# Changing a minibinder against ribosome-binding factor A

The target is ribosome-binding factor A from Deferribacterales.

Target sequence: MRDRRVGELLRSEIMDVIIKEVNDPKIKDVVLTKIDVTKDLSIAKVYFSTYNKSAKEGIERGLNRSAGFIRHCILKGLRLKKVPTLRFIYDDSGDYGQKIDGLLKDITSE

Starting binder: SEEEETIYNIIRSILVLILAIKRYKKLKKKEKNGSKKIKKKMERTIIIIIIILDMISNLLNELQ

The predicted pose of the binder on its target:
Amino acid sequence: MRDRRVGELLRSEIMDVIIKEVNDPKIKDVVLTKIDVTKDLSIAKVYFSTYNKSAKEGIERGLNRSAGFIRHCILKGLRLKKVPTLRFIYDDSGDYGQKIDGLLKDITSE
Amino acid sequence: SEEEETIYNIIRSILVLILAIKRYKKLKKKEKNGSKKIKKKMERTIIIIIIILDMISNLLNELQ
Repeated sequence: MRDRRVGELLRSEIMDVIIKEVNDPKIKDVVLTKIDVTKDLSIAKVYFSTYNKSAKEGIERGLNRSAGFIRHCILKGLRLKKVPTLRFIYDDSGDYGQKIDGLLKDITSE
Repeated sequence: SEEEETIYNIIRSILVLILAIKRYKKLKKKEKNGSKKIKKKMERTIIIIIIILDMISNLLNELQ
């Protein structure tokens, strides 16, 4: 599915920007667990998890304050002509399967 | 069943943990060059290990 492929590309680019360009230590400790992108590529819901659950609301606010900057960095680095608006959402689901998949992808990427 | 799914997820989490430890060991060998990029990758791998351990603990509690 084209949407799944775009989601995986965005996951890699978003995480690269967070690690390399964002100097906020609170938000760099997140793992992206799921990305839902609309068919027209207008919005991407980016789900995240953190080990510091007591800080989840602050991290969510920090990620969303940085969303425009992150999107700009992705567009500037340009493998994508269109980057959706990013909305970061804390992954409150009990879906450990998706969380494990996200961690596996993170650990196997260069 | 929920119990079978939990056991399956525990097994998968342990496999990811093993991979993360192996990645950390590989990165530690490269750290001698003083690269800031390698240091950041090591920090990221530690974060992933902490998250995996927390998940395993939660999954084990669900078996009770």

Every structure and outcome here is a computed prediction, untested by experiment.

## Ile50→Lys/Ile51→Phe

Both binder isoleucines touch target Tyr51, and Ile51 also meets target Val31 and Leu103. What happens with a lysine and an aromatic ring in their places?

Result: The pair is computed to be strongly favorable and becomes the current lead. Lys50 still touches target Tyr51, while Phe51 reaches target Val31, Ser49, Thr50 and Leu103. The ring may fill this site better, though the two changes are not separated.

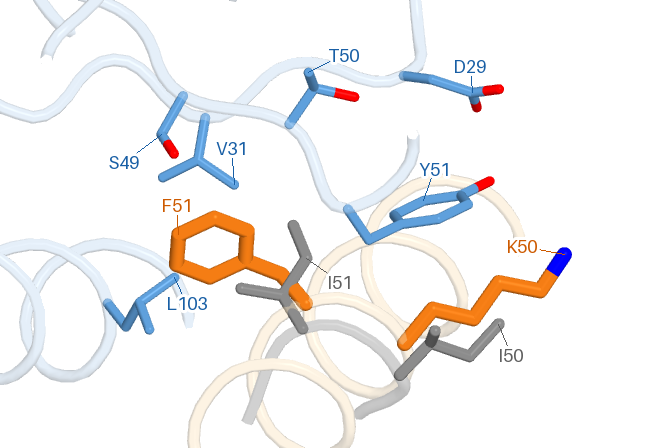
Ile50→Lys/Ile51→Phe near target Val31, Tyr51 and Leu103, with old side chains gray, new ones orange and target residues blue. Dashes in these pictures mark polar contacts in a single prediction; only those that persist from model to model count as bonds in the text.

## Asn9→Tyr/Lys40→Arg

Binder Asn9 rests against target Tyr96 and Ile100, and binder Lys40 against target Ile19. Does extra bulk matter here?

Result: The mutant is computed to be about neutral and is not kept. Tyr9 adds target Gly97 and Arg40 adds target Lys20, whose like charge may offset any gain.

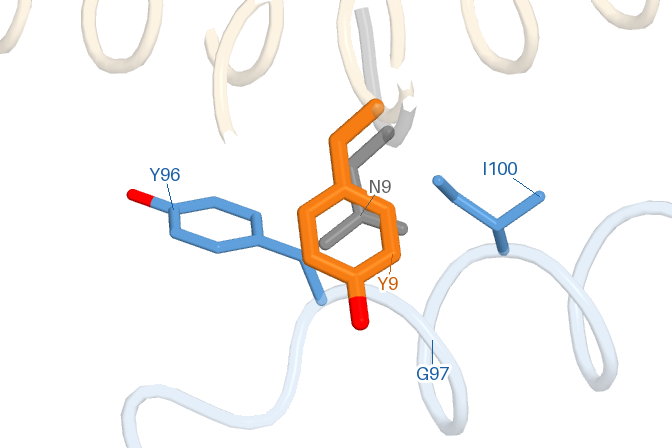
Asn9→Tyr beside target Tyr96, Gly97 and Ile100.

## Ser13→Leu/Ile47→Asn

Binder Ser13 grazes target Ile100, and binder Ile47 lies against target Asp29. What if the first turns hydrophobic and the second polar?

Result: This combination is computed to be unfavorable. Leu13 settles against target Ile100 and Asn47 hydrogen-bonds to target Asp29, but binder Met55 loses target Ile100. The new bond may not repay the cost of shedding water.

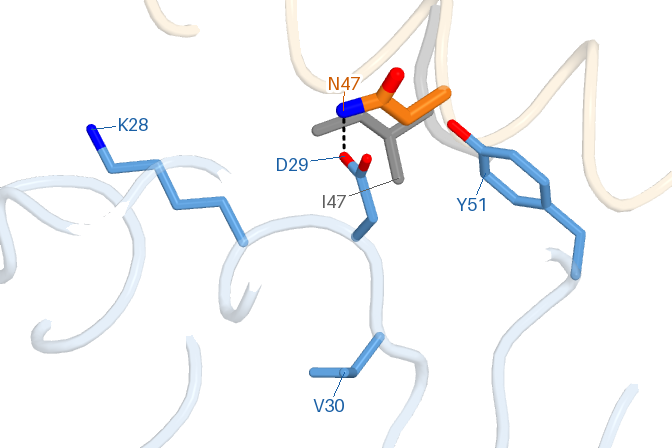
Ile47→Asn near target Lys28, Asp29 and Tyr51.

## Arg12→Ala/Phe51→Met

Binder Arg12 forms a salt bridge with target Asp101, while binder Phe51 sits between target Val31 and Leu103. How do alanine and methionine compare?

Result: They are computed to be unfavorable together. Ala12 touches target Ile100 but cannot form the bridge, and Met51 trades target Ser49 and Thr50 for Asp29, Val30 and Tyr51. Either the missing charge or the missing ring could be responsible.

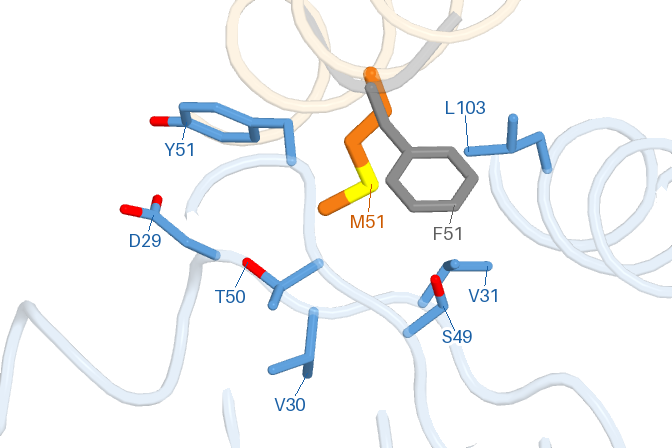
Phe51→Met among target Val31, Ser49, Thr50 and Leu103.

## Ala20→Leu/Arg23→Tyr

Binder Ala20 and Arg23 touch target Ile107, and the arginine hydrogen-bonds to the target backbone at Ile107 and Ser109. What do leucine and tyrosine do here?

Result: The effect is computed to be strongly unfavorable. Leu20 keeps target Ile107, but Tyr23 finds no lasting contact. Losing the backbone bonds probably matters, and leucine's bulk may contribute.

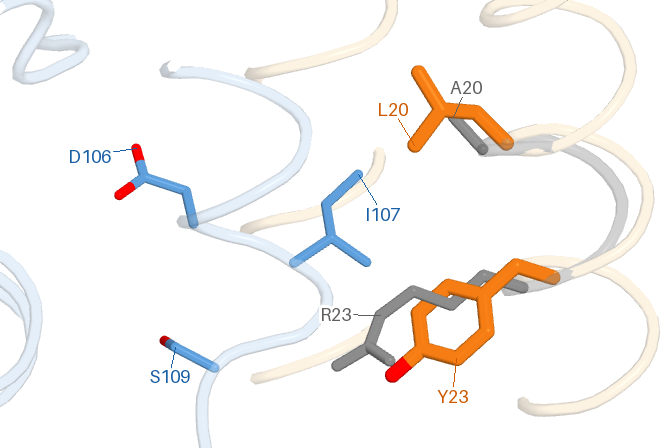
Ala20→Leu/Arg23→Tyr near target Ile107 and Ser109.

## Asn9→Tyr/Phe51→Ile

Binder Asn9 meets target Tyr96 and Ile100, and the binder's Phe51 ring reaches target Ser49. What if tyrosine accompanies a return to isoleucine?

Result: Against the current lead, this is computed to be unfavorable. Tyr9 adds target Gly97, while Ile51 gains target Val30 and Tyr51 but loses Ser49. Since Tyr9 appeared in a neutral mutant, removal of the ring is the likelier cause.

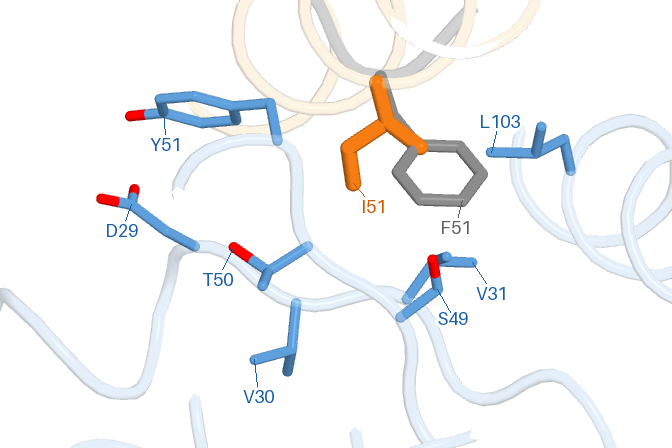
Phe51→Ile among target Val30, Val31, Ser49 and Leu103.

## Arg23→Val/Arg44→Lys/Asn58→Arg

Both binder arginines bond to the target backbone, and Arg44 also pairs with target Asp106. Binder Asn58 skims target Lys53 and Tyr96. How does redistributing positive charge play out?

Result: The trio is computed to be unfavorable. Val23 lacks the backbone bonds, Lys44 keeps its bond to target Val30 but loses the salt bridge, and Arg58 approaches the like charge of target Lys53. Each could carry a cost.

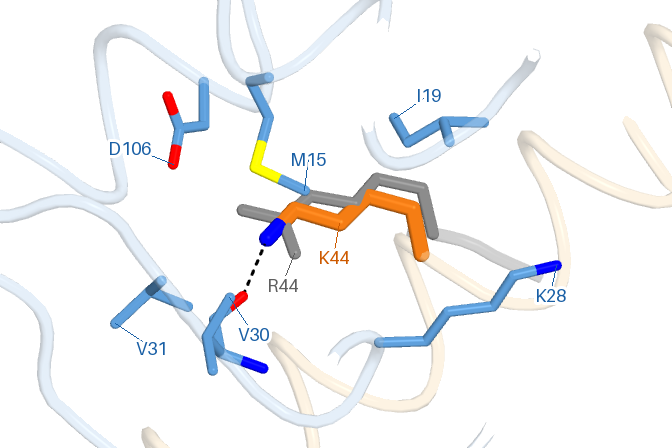
Arg44→Lys near target Met15, Ile19, Val30 and Asp106.

## Ile47→Leu/Ile48→Leu

Binder Ile47 contacts target Asp29, and binder Ile48 contacts target Leu103 and Ile107. Does branching matter when size stays constant?

Result: The leucines are computed to be unfavorable. Leu47 keeps target Asp29, while Leu48 exchanges target Leu103 for Asp106, plausibly a poorer partner for a hydrocarbon side chain.

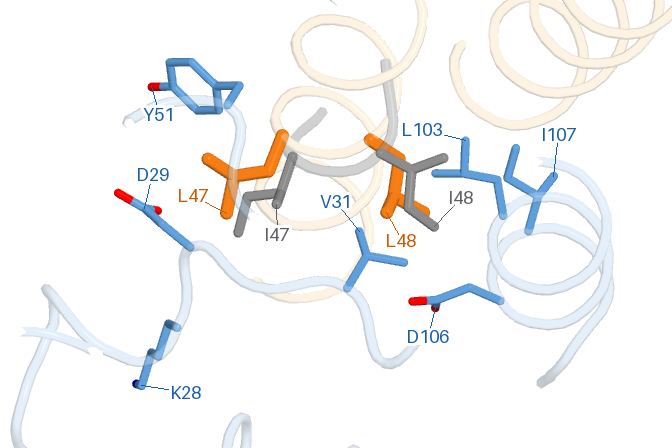
Ile47→Leu/Ile48→Leu near target Asp29, Leu103, Asp106 and Ile107.

## Asn9→Tyr/Ile47→Val/Ile48→Val

Suppose those same isoleucines, against target Asp29, Leu103 and Ile107, shrink to valine, while binder Asn9 becomes tyrosine beside target Tyr96 and Ile100. What follows?

Result: The mutant is computed to be favorable, and all three changes join the current lead. Tyr9 and Val48 keep their predecessors' partners, while Val47 only brushes the target. Binder Arg44 gains a bond to the backbone of target Lys28, and binder Phe51 gains target Val30. Smaller neighbors may let these two seat better, though no change is isolated.

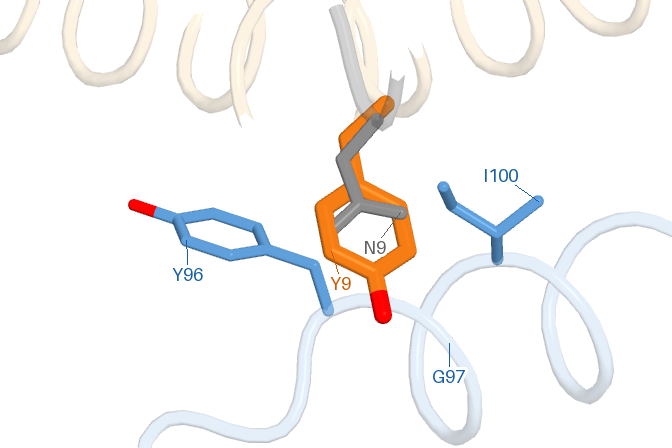
Asn9→Tyr with target Tyr96, Gly97 and Ile100.

## Lys40→Arg/Arg44→Asn/Asn58→Glu

Binder Arg44 spans target Met15, Ile19, Lys28, Val30 and Asp106. Binder Lys40 lies near target Lys28, and binder Asn58 grazes target Tyr96. What comes of changing all three?

Result: The outcome is computed to be strongly unfavorable. Arg40 touches target Ile19 and Lys20, and Glu58 bonds to target Lys53 and Tyr96, but Asn44 retains only target Ile19. The additions apparently cannot replace the arginine's network.

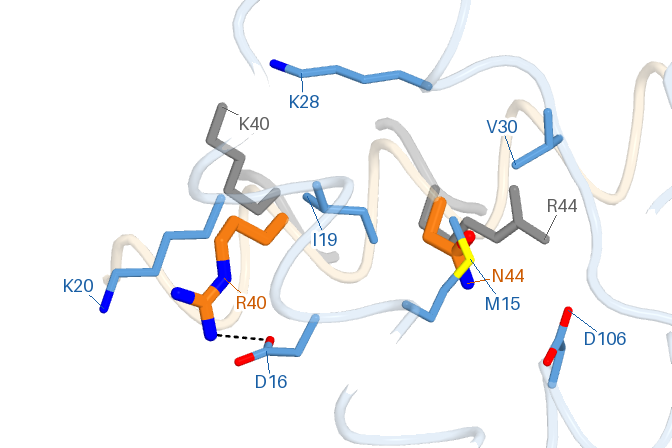
Lys40→Arg/Arg44→Asn near target Ile19, Lys20, Lys28 and Asp106.

## Asn33→Gly/Arg44→Asn/Asn58→Glu

Binder Asn33 sits in a loop without a stable target partner. What if it becomes glycine while binder Arg44, paired with target Asp106, and binder Asn58, near target Tyr96, change as before?

Result: This set is computed to be unfavorable. Gly33 stays unengaged, Glu58 bonds to target Lys53 and Tyr96, and Asn44 again holds only target Ile19, the probable weakness.

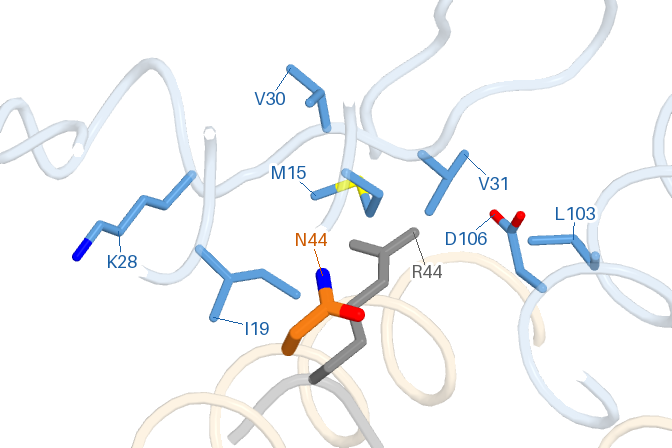
Arg44→Asn near target Met15, Ile19, Val30 and Asp106.

## Lys41→Gln/Arg44→Ala

Binder Lys41 bonds to the backbone of target Glu110, and binder Arg44 to that of target Lys28 and Val30. How do uncharged replacements fare?

Result: They are computed to be strongly unfavorable. The binder can no longer be placed reliably, so new contacts cannot be read. Removing two polar anchors is a plausible cause.

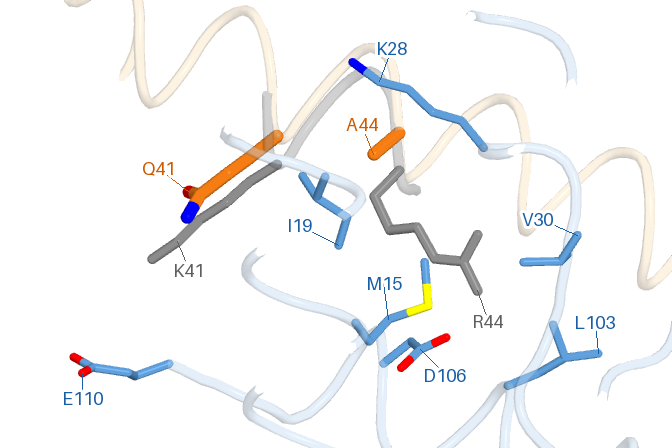
Lys41→Gln/Arg44→Ala, laid onto the earlier design's pose, near target Val30, Asp106 and Glu110.

## Lys40→Thr/Thr45→Val/Glu62→Ser

In the binder, Lys40 sits near the like charge of target Lys28, Thr45 has no regular partner, and Glu62 hydrogen-bonds to target Tyr96. Where does the balance fall when all three change?

Result: Overall, the mutant is computed to be unfavorable. Thr40 scarcely reaches target Ile19, and neither Val45 nor Ser62 engages. The lost hydrogen bond may outweigh any relief from repulsion.

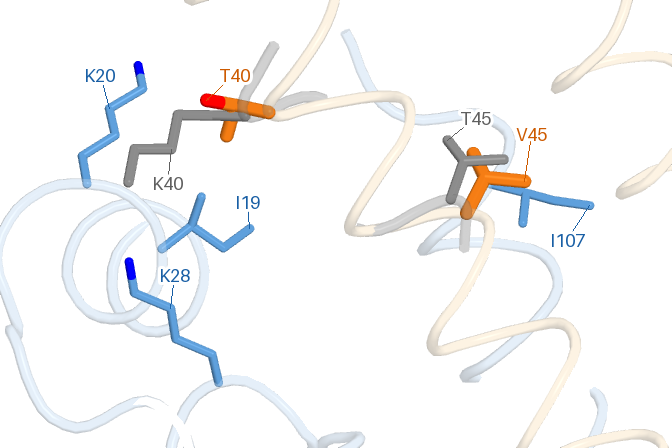
Lys40→Thr/Thr45→Val near target Ile19, Lys28 and Ile107.

## Leu19→Tyr/Leu59→Ile

Binder Leu19 lightly touches target Leu104 and Ile107, and binder Leu59 leans on target Tyr96. What do a ring and a shifted branch bring?

Result: Together they are computed to be strongly unfavorable. Tyr19 contacts target Ile107 and Thr108, and Ile59 keeps target Tyr96. However, binder Arg23 and Lys41 lose backbone bonds to target Ser109 and Glu110, suggesting that the ring displaces the target's tail.

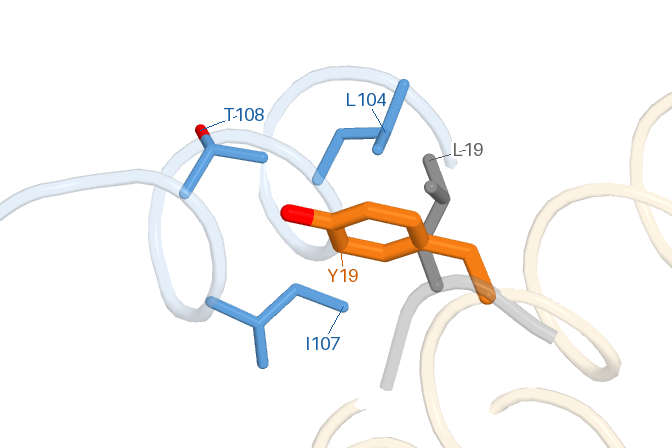
Leu19→Tyr beside target Leu104, Ile107 and Thr108.

## Arg44→Asn/Val48→Ile

Binder Arg44 bridges to target Asp106, and binder Val48 meets target Leu103 and Ile107. What if the first shrinks as the second grows?

Result: The exchange is computed to be unfavorable. Ile48 has valine's partners, while Asn44 loses the salt bridge and backbone bonds, probably the main cost.

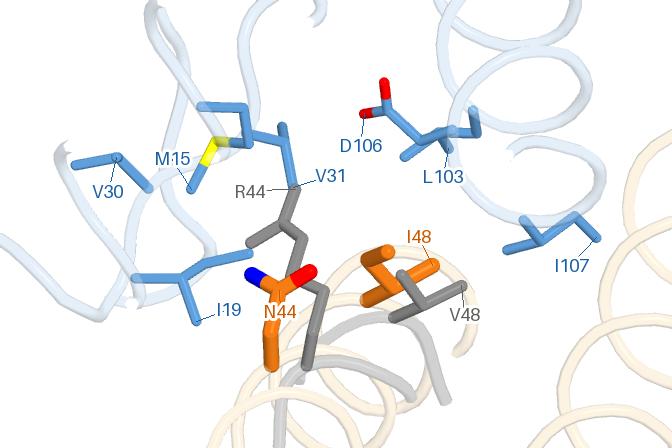
Arg44→Asn/Val48→Ile near target Ile19, Leu103, Asp106 and Ile107.

## Val16→Ser/Arg44→Gln

Binder Val16 touches target Leu104, and binder Arg44 runs along target Met15 and Ile19. How do serine and glutamine serve?

Result: This mutant is computed to be strongly unfavorable. Ser16 makes only glancing contact. Gln44 keeps target Met15 and Ile19 but none of arginine's polar bonds. Both losses may contribute.

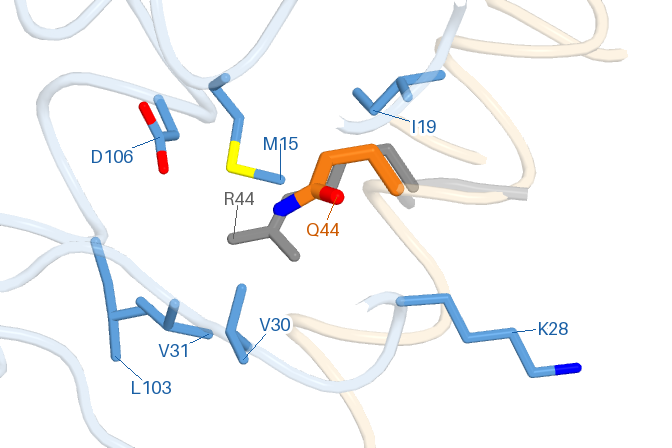
Arg44→Gln near target Met15, Ile19 and Asp106.

## Phe51→Arg/Asn58→Asp

Binder Phe51 nestles among target Val30, Val31, Ser49, Thr50, Tyr51 and Leu103, while binder Asn58 skims target Tyr96. What does charge do at these positions?

Result: The changes are computed to be strongly unfavorable, leaving no dependable placement of the binder. Contacts therefore offer no explanation, but burying arginine in a largely hydrophobic site is likely costly.

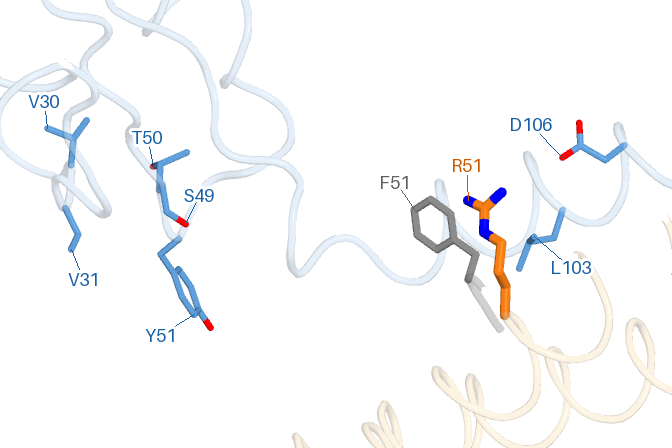
Phe51→Arg with target Val30, Val31, Tyr51 and Leu103.

## The final design and what the predictions favor

The best design overall carries Asn9→Tyr/Ile47→Val/Ile48→Val/Ile50→Lys/Ile51→Phe. It is computed to be far more favorable than the start, with a confidently predicted interface.

Final binder: SEEEETIYYIIRSILVLILAIKRYKKLKKKEKNGSKKIKKKMERTIVVIKFILDMISNLLNELQ

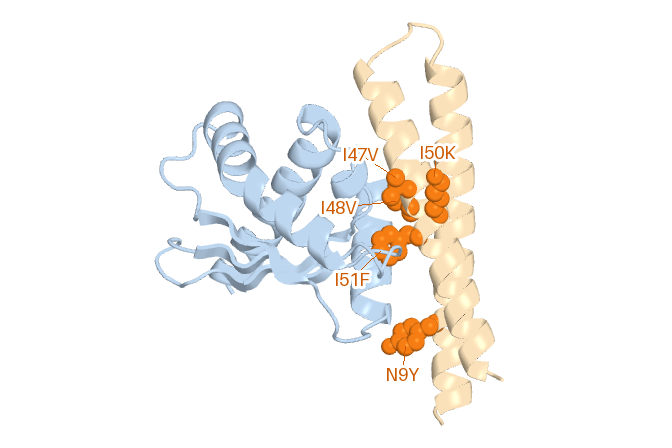
The final complex, with the target pale blue, the binder pale orange and side chains that differ from the start as orange spheres.

On the binder's second helix, the predictions favor phenylalanine at 51, between the target's strands and its Leu103, with small valines at 47 and 48. They favor arginine at 44, whose length and charged tip combine packing, backbone hydrogen bonds and a salt bridge to target Asp106. Every mutant replacing it fares worse, although each also carries other changes.

Around this center, they favor keeping binder Arg23 and Lys41 bonded to the backbone of the target's tail, and binder Arg12 paired with target Asp101. Binder Tyr9, Val16, Met55 and Leu59 supply nonpolar surface along the target's last helix, where binder Glu62 adds a hydrogen bond.

They argue against charge or loss of the ring at binder position 51, leucines at 47 and 48, and added bulk at 19 or 20, all judged from combined changes. New contacts at the edge do not appear to repay the loss of the arginine anchors.